# Nanobody swaps against a DUF982 domain-containing protein

Target, a DUF982 domain-containing protein from the Rhizobium/Agrobacterium group: MESGTNGSNFNLIGWRSSNVTSSIKRVFRPLRFDREGNGCIFIGSVEDAIEFVADSWPVRAGEAYENALQACIDGINDRISPNAVRQILYSSATAAGLHVSE

Starting nanobody, numbered sequentially along the chain: QVQLQESGGGLVQTGGSLRLSCKASGRTFGLDFMAWSRQAPGKQREFVASIVTAIGTTYYSGSVKGRFTVSRDNAKETVYLQMNDLKPEDSAVYYCAAFNILGLVYGDEDDIYWGRGTQVTVSS

All structures here were predicted, and every binding outcome was computed from them rather than measured.

## CDR3 and CDR2

Step 1 made L104F in CDR3, where the leucine had rested against target W15 and I76. The swap was predicted to improve binding, and the variant became the incumbent. In a shifted pose, F104 lay on target I73, binder D32 and F33 gained target L69, and D32 also packed against target Y65. Losses included the D32 salt bridge to target R60 and the hydrogen bond from binder Y59 to target Q70, so better hydrophobic packing may have outweighed these polar contacts.

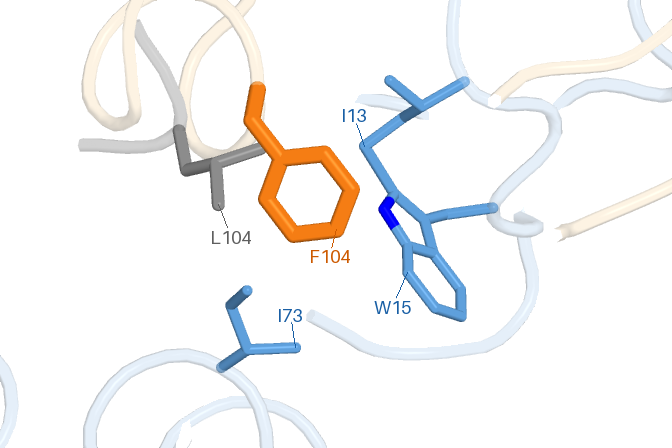
L104F, with the old binder laid onto the new pose, showing the old side chain in gray, the new one in orange, and target I13, W15 and I73 in blue. In every panel, a dashed line is a polar contact in that particular model; only those that persist from model to model count as bonds in the text.

Step 2 paired A97Y/G107I, at CDR3 positions with no stable hold on the target. The variant scored far below the incumbent. It could not be placed reliably, so no contacts explained the drop. Either bulky side chain might have distorted the loop.

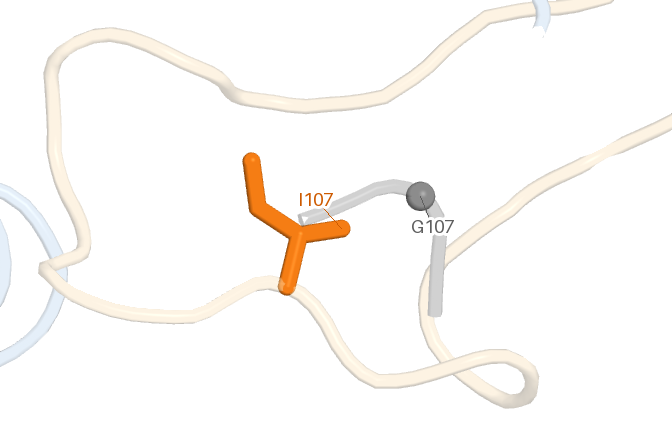
G107I, with the variant laid onto the earlier design's pose and no target residue near enough to draw.

Step 3 combined Y59F/L102M. In CDR2, Y59 had grazed target W15, I73 and N77, while L102 in CDR3 had leaned on target E51 and A54. The pair was predicted to weaken binding. The pose moved, leaving F59 brushing target I13 and R79, and M102 added target I50. The missing hydroxyl or the more flexible methionine could have been responsible.

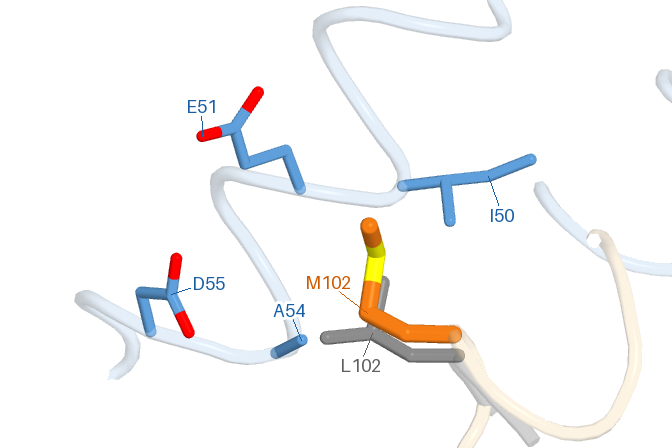
L102M beside target I50, E51, A54 and D55.

Step 4 tried I55L/G107V. CDR2 residue I55 had sat against L69 and Q70 on a target helix, and G107 had no regular partner. This design was expected to be a weaker binder. Yet L55 kept both contacts and added target E66, and V107 reached target N9 and F10. The contacts did not explain the result, though CDR3 may have needed glycine's backbone freedom at 107.

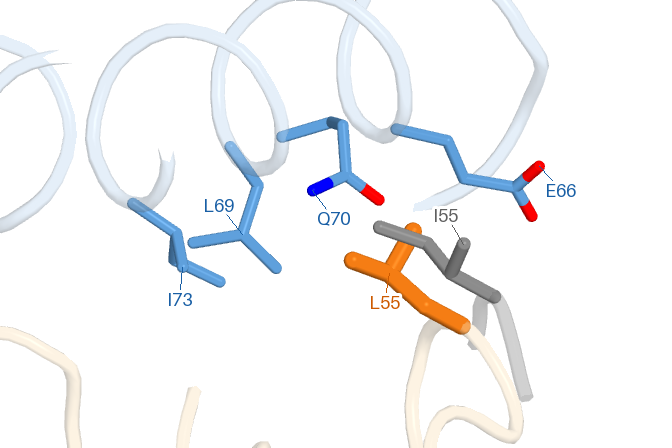
I55L with target E66, L69, Q70 and I73.

Step 5 made I55F alone, replacing the same isoleucine on target L69 and Q70. It scored about level with the incumbent and was not kept. F55 covered target E66, L69 and Q70, while binder A35 met target I13 and binder A54 met target E66. The site apparently had room for a ring without rewarding it.

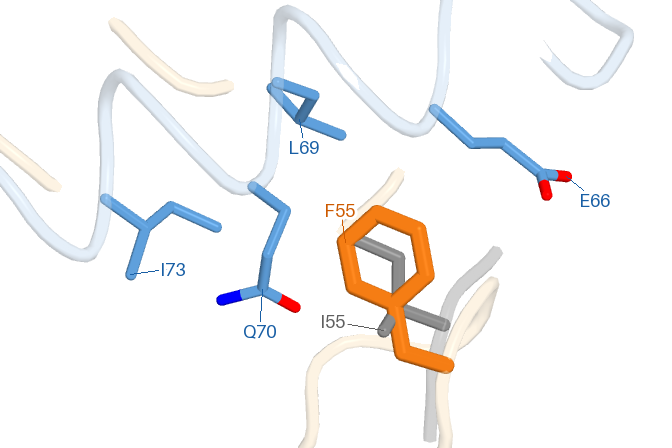
I55F with target E66, L69, Q70 and I73.

## CDR1 and CDR3 along the target helices

Step 6 introduced F33L in CDR1, where the ring had pressed on target L69 and I73. The swap was predicted to impair binding severely. L33 held no lasting contact, although binder F104 gained target I76 and binder Y106 formed a hydrogen bond to target E51. Leucine, while still hydrophobic, probably lacked the reach and flat face to cover this patch.

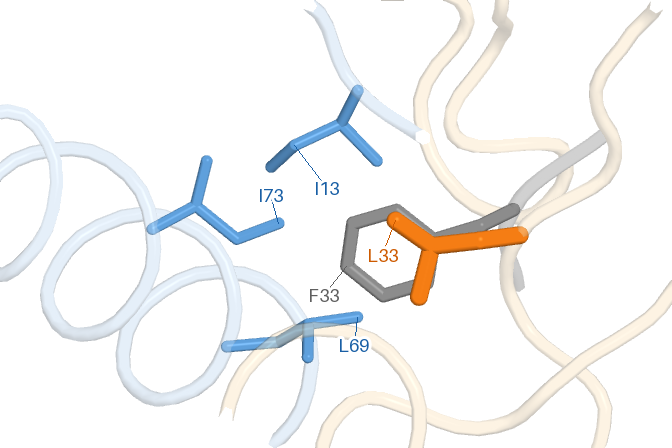
F33L near target I13, L69 and I73.

Step 7 brought Y106K/I112V into CDR3. Y106 had only skimmed target E47 and E51, and I112 had no consistent contact. The variant scored below the incumbent. The pose shifted and binder I101 picked up target C72, but neither new side chain engaged the target. Lysine formed no salt bridge with either glutamate, suggesting that opposite charge alone was not enough there.

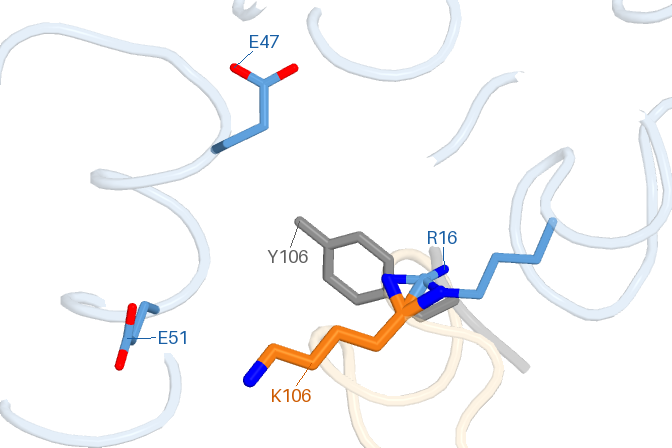
Y106K near target R16, E47 and E51.

Step 8 joined G30D/V105E. G30 in CDR1 had lightly touched target R60, and V105 in CDR3 had nestled against target I50 and I76. The design was expected to be a much weaker binder, and it gave no trustworthy pose. Pushing a carboxylate against the isoleucines was a plausible cost, since a charge loses its water there without gaining a partner, but the step did not separate the swaps.

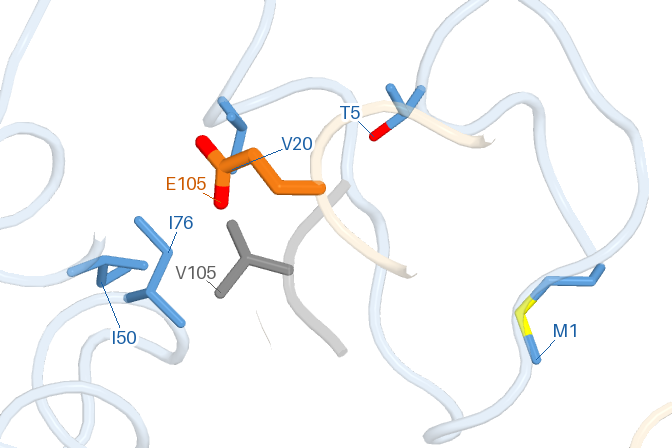
V105E with target M1, T5, V20, I50 and I76.

Step 9 tested F104M, removing the ring that had lain on target I73. Predicted binding was essentially unchanged, and F104 stayed. In an altered pose, M104 settled against target I13 and W15. Aromaticity thus seemed unnecessary here, as a long, flexible hydrophobic side chain could find other partners.

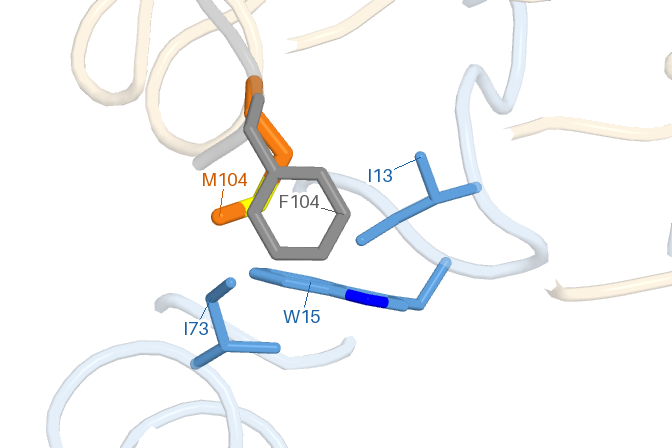
F104M among target I13, W15 and I73.

Step 10 took I112V by itself, at a position without a steady target partner. The variant scored about the same as the incumbent and was set aside. Both V112 and binder A35 touched target I13, to no evident benefit. This pointed to Y106K as the likelier cause of the loss in step 7.

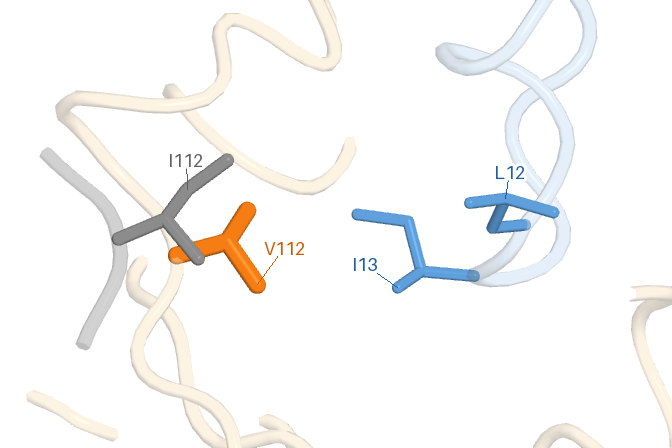
I112V beside target L12 and I13.

Step 11 made F33E, replacing the CDR1 ring on target L69 and I73. The swap was predicted to weaken binding greatly. No dependable pose emerged, but a charged group presumably suited these nonpolar helix residues poorly.

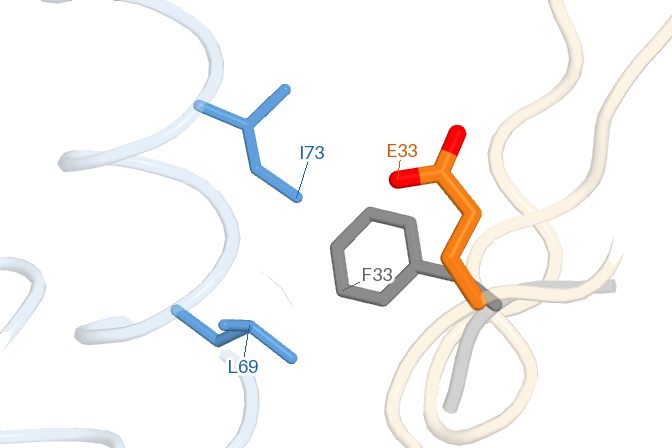
F33E with target L69 and I73.

Step 12 combined G30M/F33Y, changing the glycine that grazed target R60 and the ring on target L69 and I73. It scored far below the incumbent and could not be positioned with confidence. Tyrosine's hydroxyl may have been unwelcome on that hydrophobic surface, although M30 could also have been at fault.

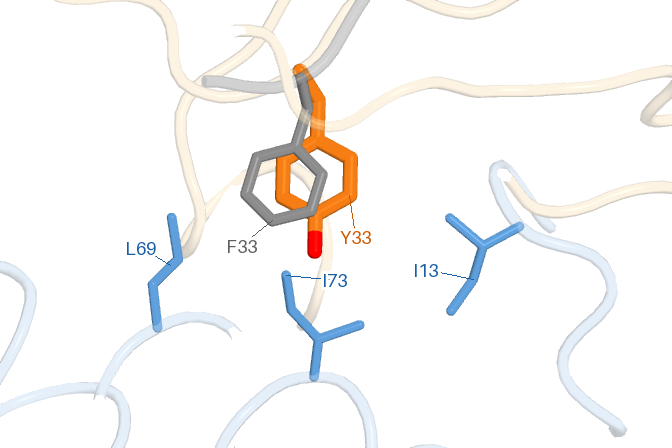
F33Y near target I13, L69 and I73.

## The target loops around F10 and R60

Step 13 paired G30D/G103L. G30 had only a glancing contact with target R60, and G103 in CDR3 had no persistent one. The pair was predicted to strengthen binding and was carried forward. The pose shifted, with L103 on target F10 and D30 still just brushing R60. Binder D32 recovered its salt bridge to R60, and binder F104 and V105 regained target I76 and E47, respectively, while the CDR1 packing gained in step 1 disappeared.

Covering F10 with leucine was a plausible benefit, though neither swap was tested alone. That D30 was tolerated here also suggested V105E had caused the drop in step 8.

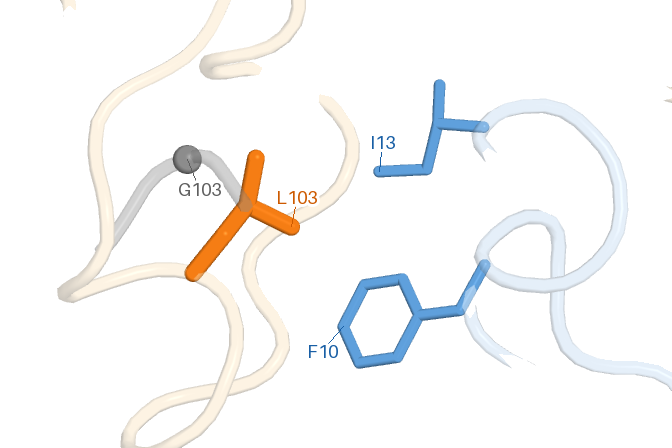
G103L beside target F10 and I13.

Step 14 made F29S/D32H in CDR1. F29 had no stable target contact, whereas D32 held the salt bridge to target R60. The variant scored above the incumbent and replaced it. H32 packed against target L69, S29 lightly touched R60, and binder D30 took over the salt bridge. Binder E109 also reached target S8. The loop may have profited from keeping the charge pair while adding packing, but the share of each swap was unknown.

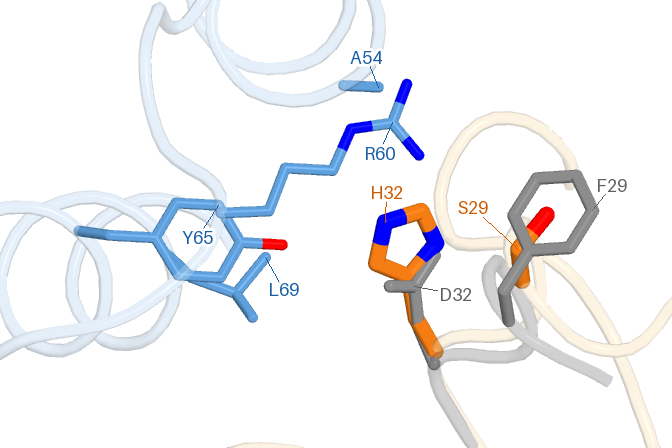
F29S/D32H with target A54, R60, Y65 and L69.

Step 15 introduced N100S, at a CDR3 residue that had not engaged the target. The design was expected to be a stronger binder and became the incumbent. S100 made no lasting contact either, so the interface offered no explanation. The smaller side chain perhaps helped the loop adopt its bound shape.

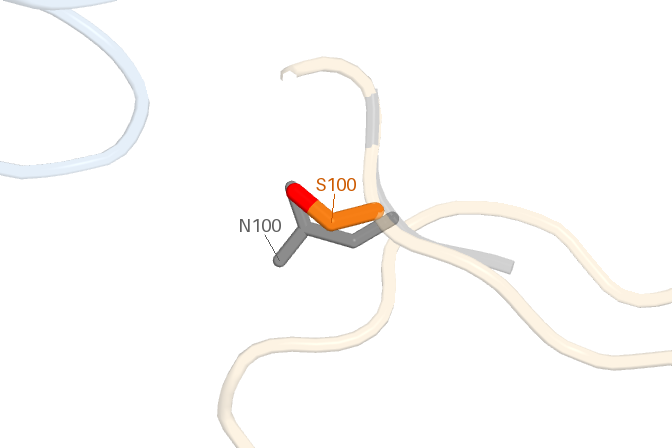
N100S, with no target residue close enough to draw.

Step 16 tried F99T in CDR3, where the ring had rested on target F10 and L12. The swap was predicted to impair binding sharply. T99 only grazed target I13, and binder T57 lost its packing on target Q70, as binder Y59 lost a hydrogen bond to Q70 that had by then returned. New contacts from binder F33 and Y59 to target W15, and from binder A35 to target I13, did not compensate. Threonine was probably too small and polar to hold this hydrophobic loop.

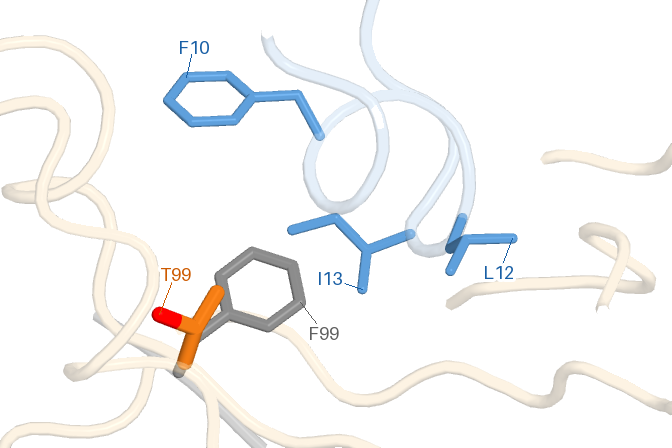
F99T with target F10, L12 and I13.

## The whole interface

The best design was the incumbent from step 15, carrying F29S/G30D/D32H/N100S/G103L/L104F. It scored far above the starting nanobody, and its interface was modelled with confidence.

Its sequence: QVQLQESGGGLVQTGGSLRLSCKASGRTSDLHFMAWSRQAPGKQREFVASIVTAIGTTYYSGSVKGRFTVSRDNAKETVYLQMNDLKPEDSAVYYCAAFSILLFVYGDEDDIYWGRGTQVTVSS

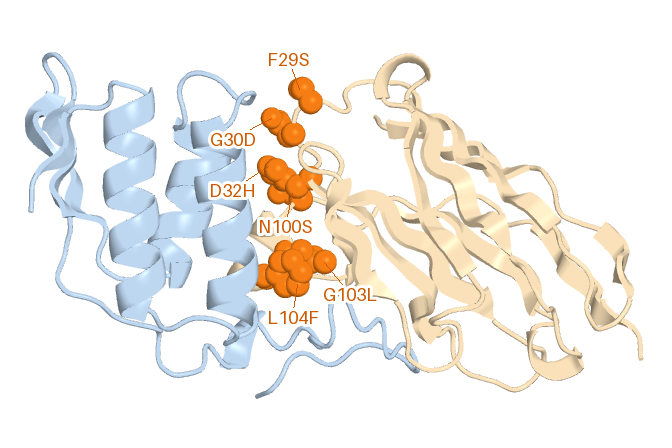
The whole final complex, with the target in pale blue, the binder in pale orange, and side chains that differ from the start as orange spheres.

The predictions favored a binder that laid hydrophobic side chains across the target's helices and the loop around target F10. The clearest preferences were for phenylalanine at binder 33, against target I73, and at binder 99, against target F10 and L12. Binder I101, L102 and V105 covered the surface around target I50, E51 and A54. Phenylalanine and methionine served about equally at binder 104, as did isoleucine and phenylalanine at 55. Serine was preferred to asparagine at 100, and leucine at 103 came in a favorable pair.

Polar contacts surrounded this packing. The favored design had an acidic CDR1 residue, D30, paired with target R60, alongside binder S29 and H32. Binder T57 and Y59 formed hydrogen bonds to target Q70, binder Y106 to target E51, binder E109 to target S8, and the backbone of binder G107 to target S17.

The predictions argued most directly against a smaller or charged residue at binder 33 and a small polar one at 99. On the less certain evidence of paired swaps, they also disfavored an acid at 105, lysine at 106, and branched side chains in place of glycine at 107.